The target is a response regulator transcription factor from Chloroflexota, possibly a single domain of it.

Target sequence: MPATILIVEDHDVVRKSLREWLGAVFPSFDLVEAATGEEAVTLARERPLRAVVMDIGLPQMSGIEATRRIKQAAPATEVVILTIHEGAAYRADATAAGASAYVPKRKMRALLVPTLTALLRTQEESCAAA

Starting nanobody, numbered sequentially along the chain: QVQLQESGGGLVQAGGSLRLSCAASGTIFSINFMGWYRQAPGKEREFVATIIRNGYTYYADSVKGRFTISRDNAKNTVYLQMNSLKPEDTAVYYCAVYRTGPRTFFITDEYWGQGTQVTVSS

Co-folded model of the target and the binder:
Amino acid sequence: MPATILIVEDHDVVRKSLREWLGAVFPSFDLVEAATGEEAVTLARERPLRAVVMDIGLPQMSGIEATRRIKQAAPATEVVILTIHEGAAYRADATAAGASAYVPKRKMRALLVPTLTALLRTQEESCAAA
Amino acid sequence: QVQLQESGGGLVQAGGSLRLSCAASGTIFSINFMGWYRQAPGKEREFVATIIRNGYTYYADSVKGRFTISRDNAKNTVYLQMNSLKPEDTAVYYCAVYRTGPRTFFITDEYWGQGTQVTVSS
């Protein structure tokens, strides 16, 4: 069964573009979408997620709160925050919620894929060493 | 607080090779990502290749199989070996490095070189 990457973004065009891009880079992964933090938390509880790309600015539930709930329900799931916000307070909140990485959207083309790849390999290496 | 020193650009015929180097100095702890970008005249700067401290590499589709990125962690130097060069590879090539936290991938700072010209003649 292919592992799953969840993309959480409320903007339809942005979310579709991310899915197309990440699908091309990670063709062995199942790509799933959510438009809200509530949907993301529900999906994390219903099925194993290897990683989540999480926007902060979601309607109703913020991506920070969604991250916290996902990490409580599925601690092994890696969460990468992808956001326009670059302030230290946002990064501190993301850290406290259990995020694995924080990537500003303006750096997305250069840094999102290497970040995901590093996290996916790190968990694989930990498994192998056991 | 990080200074980047690039070298290796120049003029080469199509099918040829060049090797770019970029040495990082200054407050270089926690530099996790090092990479290369390029900008052709009148075009947006585009990603070329990235290498992570643990050795993992990632390439733009346009250069995959022809370019190889590597790093020497002891020298904090990143290299770009460019083989089978094409006229469309002509651009100013920029080195970039990114600081992260020690155990996370929270990007805190980015630093850029001045660029080096690569010209591939047909």

All structures and binding outcomes here are computed predictions, with no experimental measurements behind them.

## Design 1

F33L+F105L+F106L+E110Q was strongly disfavored by the calculation, and no reliable pose emerged. In the starting nanobody, Phe33 lay against target Leu111, Pro114 and Thr115, while CDR3's Phe105 and Phe106 flanked target Ala101. Smaller leucines may have covered these surfaces poorly. Neutral glutamine also could not reproduce binder Glu110's salt bridges with target Arg106 and Lys107.

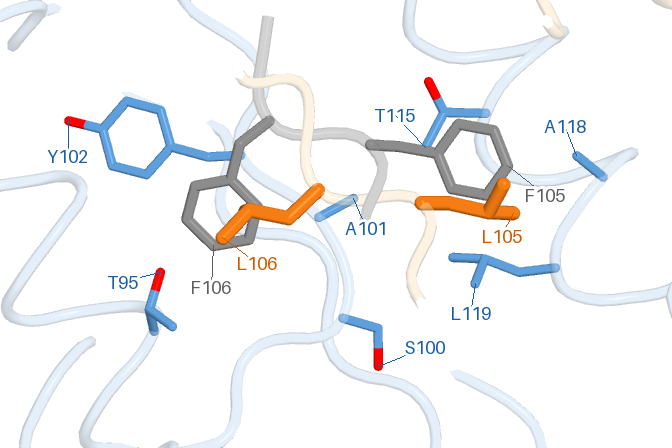
F105L+F106L near target Ser100, Ala101 and Tyr102, with old side chains gray, new ones orange and target residues blue. The close-ups each come from a single predicted structure, whose polar contacts are dashed; a bond that most other predictions lack is treated as absent in the text.

## Design 2

With F33Y+T50G+Y56D+F106V, predicted affinity was far lower and the binder's placement uncertain. In CDR2, Thr50 had touched target Pro114, and Tyr56 had rested on target Thr117 and Arg121. Glycine, aspartate and valine all removed bulk, plausibly leaving too little contact surface.

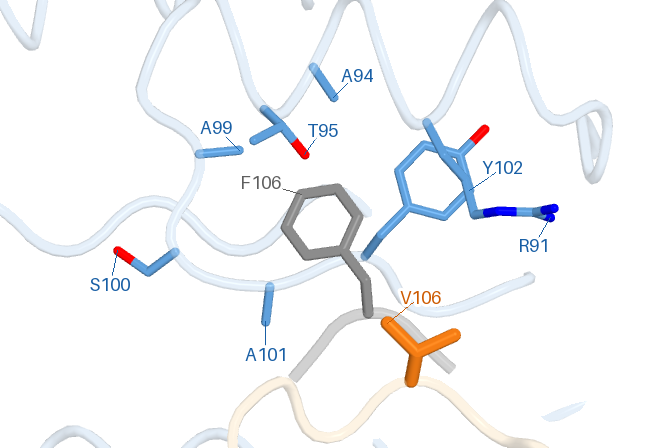
F106V beside target Arg91, Ala99 and Tyr102.

## Design 3

F33Q+I52F was predicted to bind much more weakly, with no clear binding arrangement. Polar glutamine may have suited target Leu111 and Pro114 less well than the binder's Phe33 ring. Binder Ile52 had only grazed target Pro114 and Ala118, and a ring there might have crowded that helix.

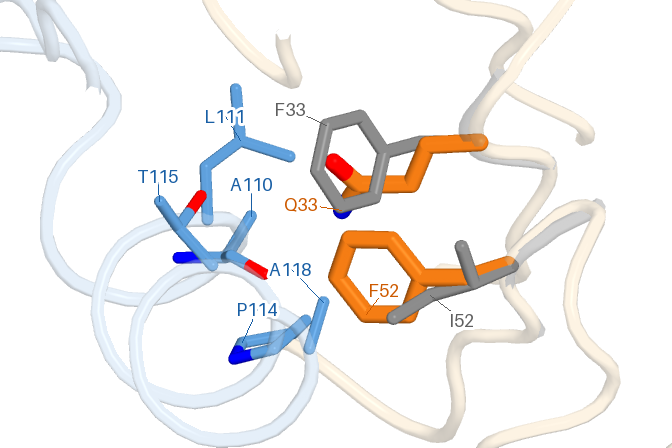
F33Q+I52F, overlaid on the earlier pose, near target Leu111, Pro114 and Ala118.

## Design 4

The modelled interaction got much weaker with I52L+Y58R+T104N+F106V, leaving the complex poorly defined. Binder Ile52 and Thr104 had been marginal contacts, so the likelier losses were Tyr58, on target Val113 and Pro114, and Phe106, whose contacts stretched from target Arg91 to Tyr102.

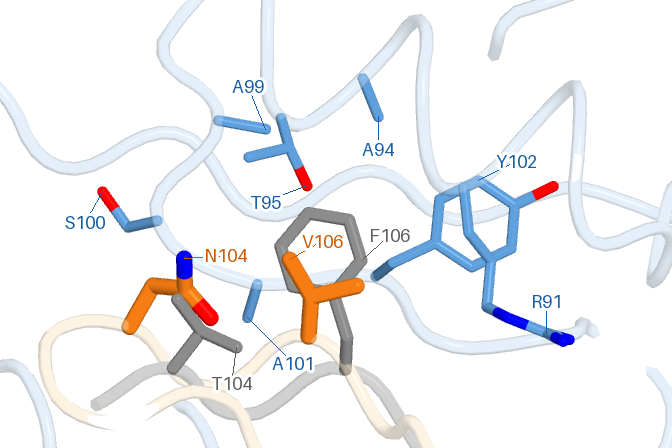
F106V+T104N near target Arg91, Ser100 and Tyr102.

## Design 5

Y56K+F106N was expected to reduce affinity sharply and yielded no trustworthy pose. Lysine would bring positive charge near target Arg121, while asparagine would put a polar amide against target Ala94, Ala99 and Ala101. Either mismatch could have been responsible.

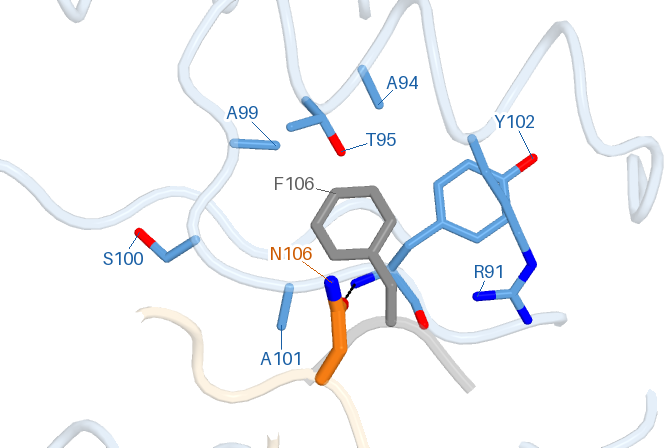
F106N among target Ala94, Ala99 and Ala101.

## Design 6

The calculation heavily disfavored F105R+E110Q and could not place the binder reliably. Binder Phe105 had formed backbone hydrogen bonds with target Ser100 and Tyr102, its ring nestled among target Ala101, Thr115, Ala118 and Leu119. Arginine would probably be costly in that largely nonpolar spot, and the second swap again removed the binder's salt-bridging charge.

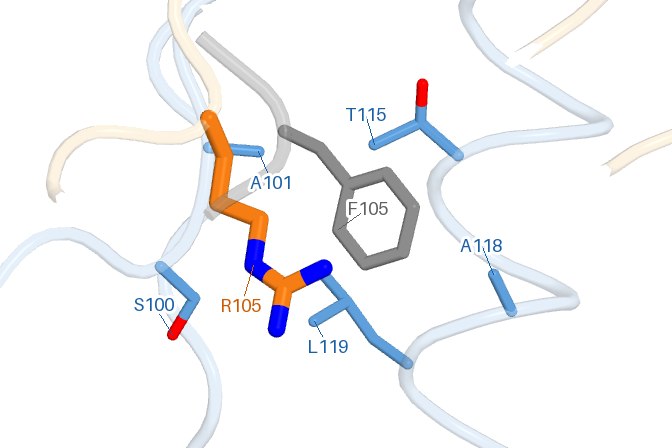
F105R, overlaid on the earlier pose, near target Ala101, Ala118 and Leu119.

## Design 7

For F33L+Y58H+Y98P+F105R, predicted affinity was again far lower, with the geometry unresolved. Every swap altered an aromatic contact, including binder Tyr98 against target Lys107 and Leu111. Proline also restricts the backbone and might have distorted the base of CDR3.

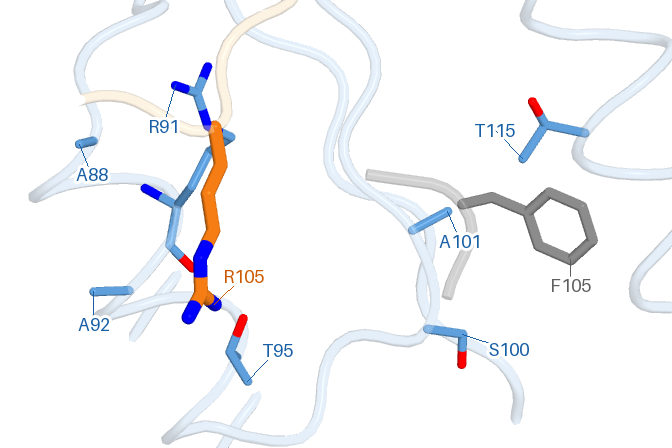
F105R, overlaid on the earlier pose, with target Arg91, Thr95 and Ala101.

## Design 8

T50E+Y98F+T104A+F106W made the modelled interaction much weaker, and no dependable complex resulted. Glutamate introduced charge where binder Thr50 had met nonpolar target Pro114, and tryptophan may have been too large for the space Phe106 occupied. The milder swaps could not be judged separately.

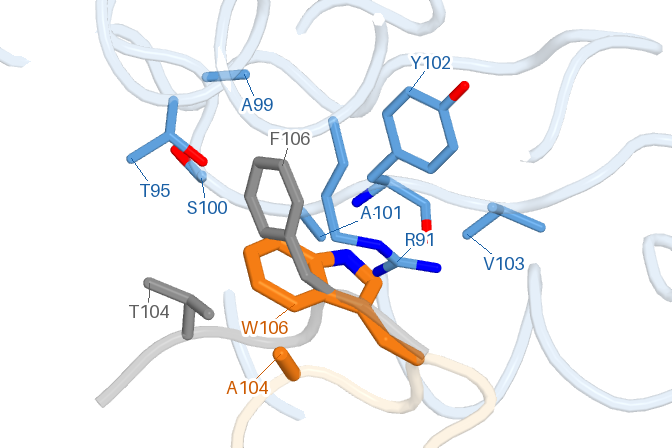
F106W+T104A near target Arg91, Ser100 and Tyr102.

## Design 9

Y58R+Y98N was predicted to bind far more weakly, in no well-defined orientation. The binder's tyrosines had covered target Val113 and Pro114, and target Lys107 and Leu111, respectively. Their polar replacements may have lost too much of that nonpolar contact.

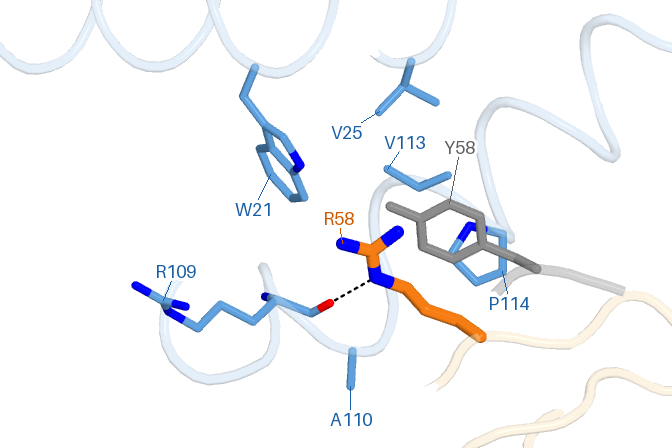
Y58R near target Trp21, Val113 and Pro114.

## Design 10

F33M+Y56N+F106R+E110W was expected to reduce affinity greatly, and its pose was uncertain. Three contacting rings were removed, the new binder arginine risked repulsion from target Arg91, and tryptophan could not pair electrostatically with target Arg106 and Lys107. The starting nanobody remained the running best.

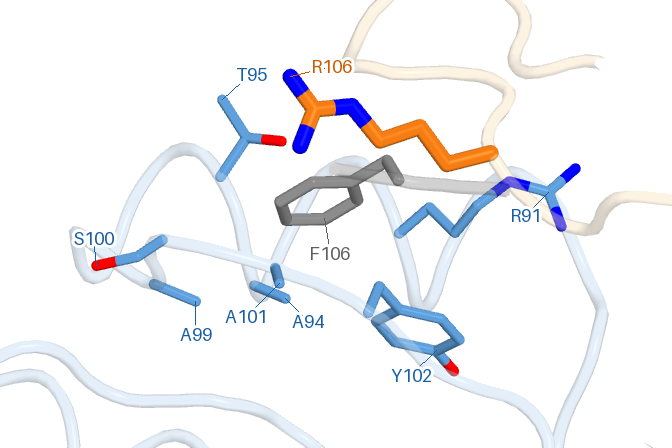
F106R, overlaid on the earlier pose, near target Arg91, Ala99 and Tyr102.

## Design 11

F33Y+Y56F+G101E+F106I was strongly favored by the calculation and became the running best. Binder Tyr33 kept target Leu111 and hydrogen-bonded to Thr115, giving up Pro114. Binder Phe56 added target Ala118 to its Thr117 and Arg121 contacts. Where binder Gly101 had made no lasting contact, glutamate now touched and hydrogen-bonded to target Thr95.

Binder Ile106 retained most of the old ring's neighbors, trading target Ala94 and Ser100 for Thr95. Next door, binder Ile107 left target Leu111 and gained a backbone hydrogen bond to target Arg91. Adding polar bonds while preserving nonpolar packing probably helped, although no swap could be credited alone.

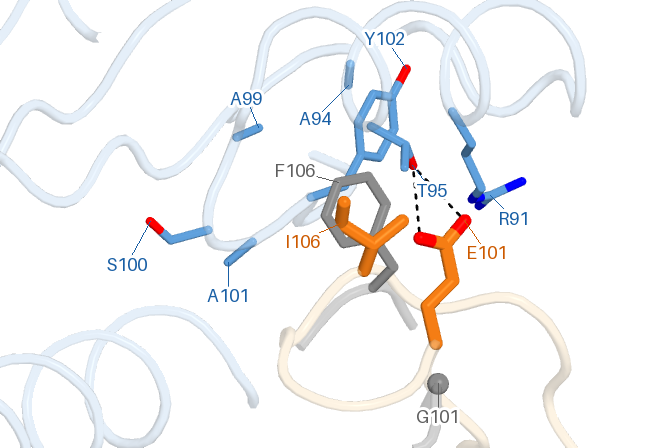
F106I+G101E near target Arg91, Thr95 and Tyr102.

## Design 12

Against this new running best, Y33L+N54Y+F105G+I106T had much lower predicted affinity and no convincing pose. Leucine could not hydrogen-bond to target Thr115, glycine removed the binder's ring from target Ala118 and Leu119, and threonine made its neighbor smaller and more polar. Binder Asn54 had had little contact to lose.

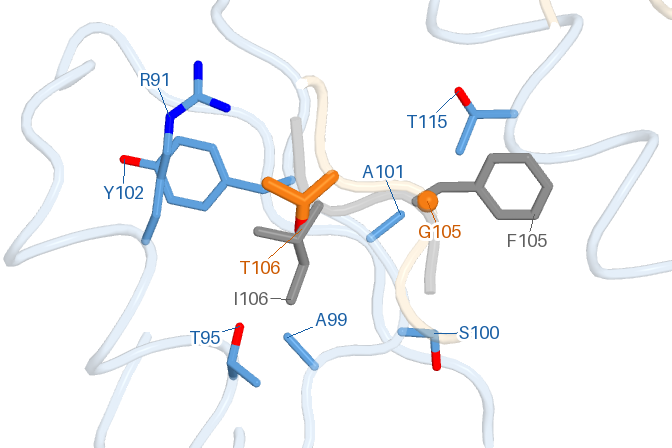
I106T+F105G near target Thr95, Ala101 and Tyr102.

## Design 13

Y33F+I52E left predicted affinity essentially unchanged and was not carried forward. Binder Phe33 exchanged the hydrogen bond for packing on target Pro114 and Thr115, still touching Leu111. Binder Glu52 met target Ala118 as isoleucine had, and binder Tyr58 gained a hydrogen bond to target Trp21. The Tyr33 hydroxyl thus seemed dispensable, though the other changes may have compensated.

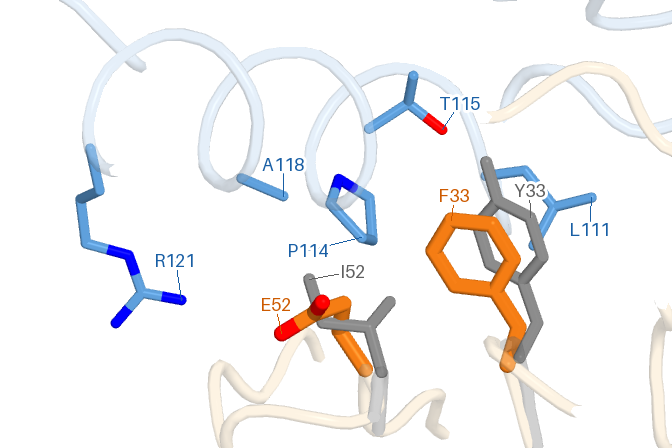
Y33F+I52E near target Leu111, Thr115 and Ala118.

## Design 14

The modelled interaction weakened greatly with Y33W+I52L+F56A+Y98L, and the binder could not be positioned with confidence. Alanine removed the ring covering target Thr117, Ala118 and Arg121, and leucine replaced the one on target Lys107 and Leu111. Tryptophan, although aromatic, may have been too bulky beside target Thr115.

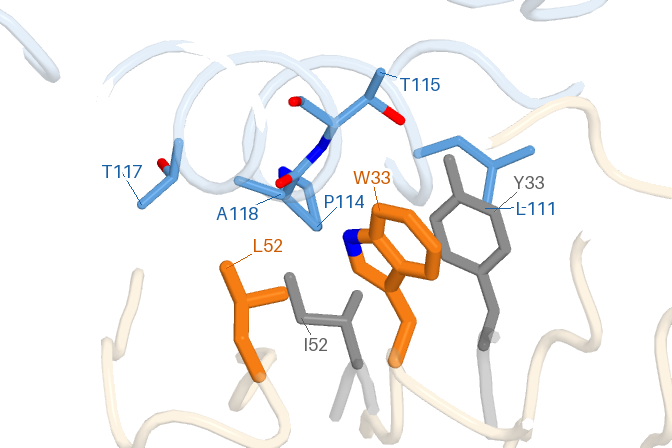
Y33W+I52L near target Leu111, Thr115 and Ala118.

## Design 15

N54T+Y58Q was predicted to bind more tightly and became the running best. Binder Thr54 only brushed target Ala118, like the asparagine before it, while Gln58 kept target Pro114 but lost Val113. Nearby, binder Thr50 gained target Ala110 as binder Tyr37 lost it, and binder Ile52 settled against target Pro114. These small shifts did not clearly explain the gain.

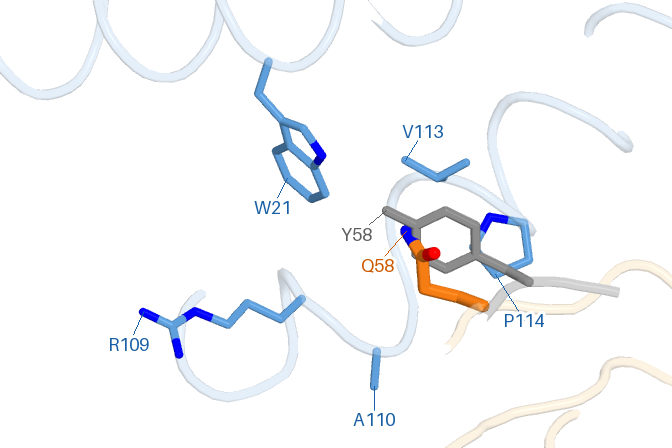
Y58Q near target Ala110, Val113 and Pro114.

## Design 16

Y33N+Y98P+I106L+I107V was heavily disfavored by the calculation, with no reliable complex. Asparagine and proline removed the binder rings on target Leu111 and Lys107, respectively. The conservative CDR3 swaps might also have disturbed packing around target Ala101 or binder Ile107's backbone bond to target Arg91.

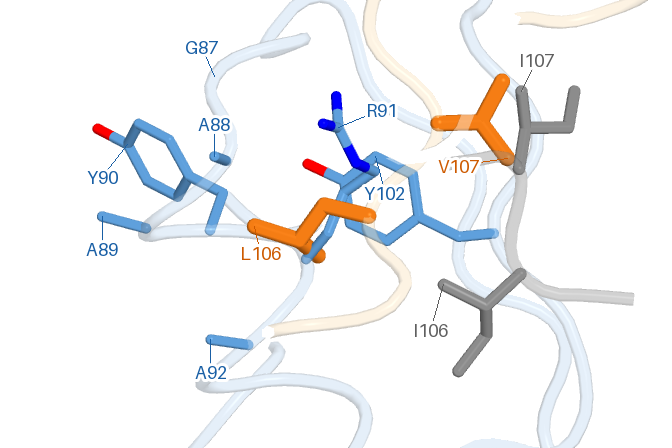
I106L+I107V, overlaid on the earlier pose, near target Tyr90, Arg91 and Tyr102.

## Design 17

Predicted affinity was far lower for T50L+I52P+Y98F+I107D, which adopted a different pose. Binder Leu50 moved from target Ala110 to Val113, Pro114 and Thr117; Pro52 from target Pro114 to Arg121; and Phe98 from target Lys107 to Leu111 and Pro114. Binder Asp107 formed a salt bridge with target Arg91 in place of the backbone bond. These plausible contacts apparently did not make up for the original fit.

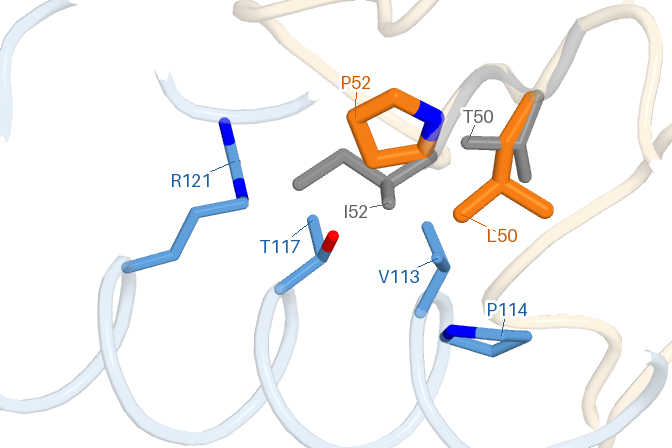
T50L+I52P, with the old binder overlaid on the new pose, near target Val113, Pro114 and Arg121.

## Design 18

I28T+S30N+T57A+Q58Y was expected to enhance affinity and became the running best. The first three positions made no persistent target contact before or after. Restored binder Tyr58 covered target Val113 as well as Pro114, binder Tyr37 regained target Ala110, and binder Thr50 traded packing on that alanine for a hydrogen bond to its backbone. Binder Ile52 lost target Pro114, and Phe56 lost target Ala118. Since both leaving and restoring Tyr58 accompanied predicted gains, the companion swaps may have mattered, perhaps through loop shape.

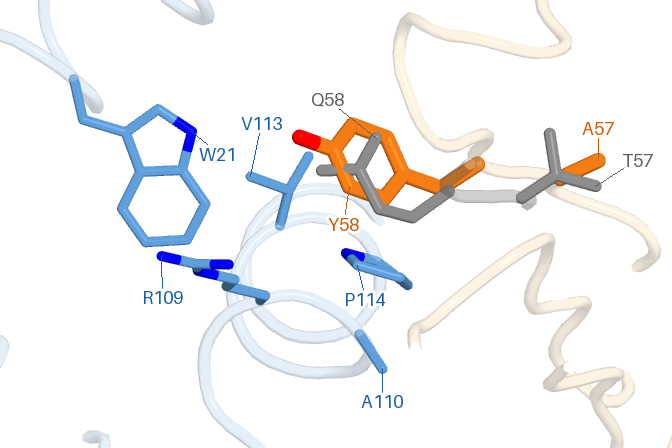
Q58Y+T57A near target Trp21, Val113 and Pro114.

## The resulting nanobody

Design 18 was the best overall, with a confidently modelled interface and far higher predicted affinity than the start. It carried I28T+S30N+F33Y+N54T+Y56F+T57A+G101E+F106I.

Final sequence: QVQLQESGGGLVQAGGSLRLSCAASGTTFNINYMGWYRQAPGKEREFVATIIRTGFAYYADSVKGRFTISRDNAKNTVYLQMNSLKPEDTAVYYCAVYRTEPRTFIITDEYWGQGTQVTVSS

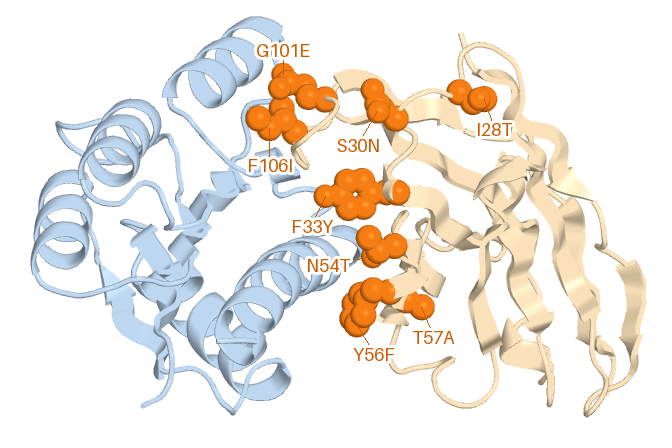
The whole final complex, with the target pale blue, the binder pale orange and side chains differing from the start as orange spheres.

The predictions favored a binder that covered the target's helical surface from Ala110 to Leu119 with rings: Tyr or Phe at 33 and 56, framework Tyr37 and Phe47, and Tyr98 reaching target Lys107 and Leu111. Small, polar binder Thr50 bonded to the target backbone there. Binder positions 52 and 58 were more permissive, accepting glutamate and glutamine, respectively.

In CDR3, the favored designs kept Phe105, with its ring buried and its backbone paired with target Ser100 and Tyr102, followed by a hydrophobic residue, isoleucine in the best design. Around these, binder Glu101 bonded to target Thr95, Ile107 to target Arg91 through its backbone, and Glu110 to target Arg106 and Lys107.

The calculations argued against replacing the rings at binder positions 33, 56, 98 and 105 with small or polar side chains, making position 106 polar or bulkier, or removing the charge at 110. Because every swap came with others, these remained patterns across designs rather than isolated effects.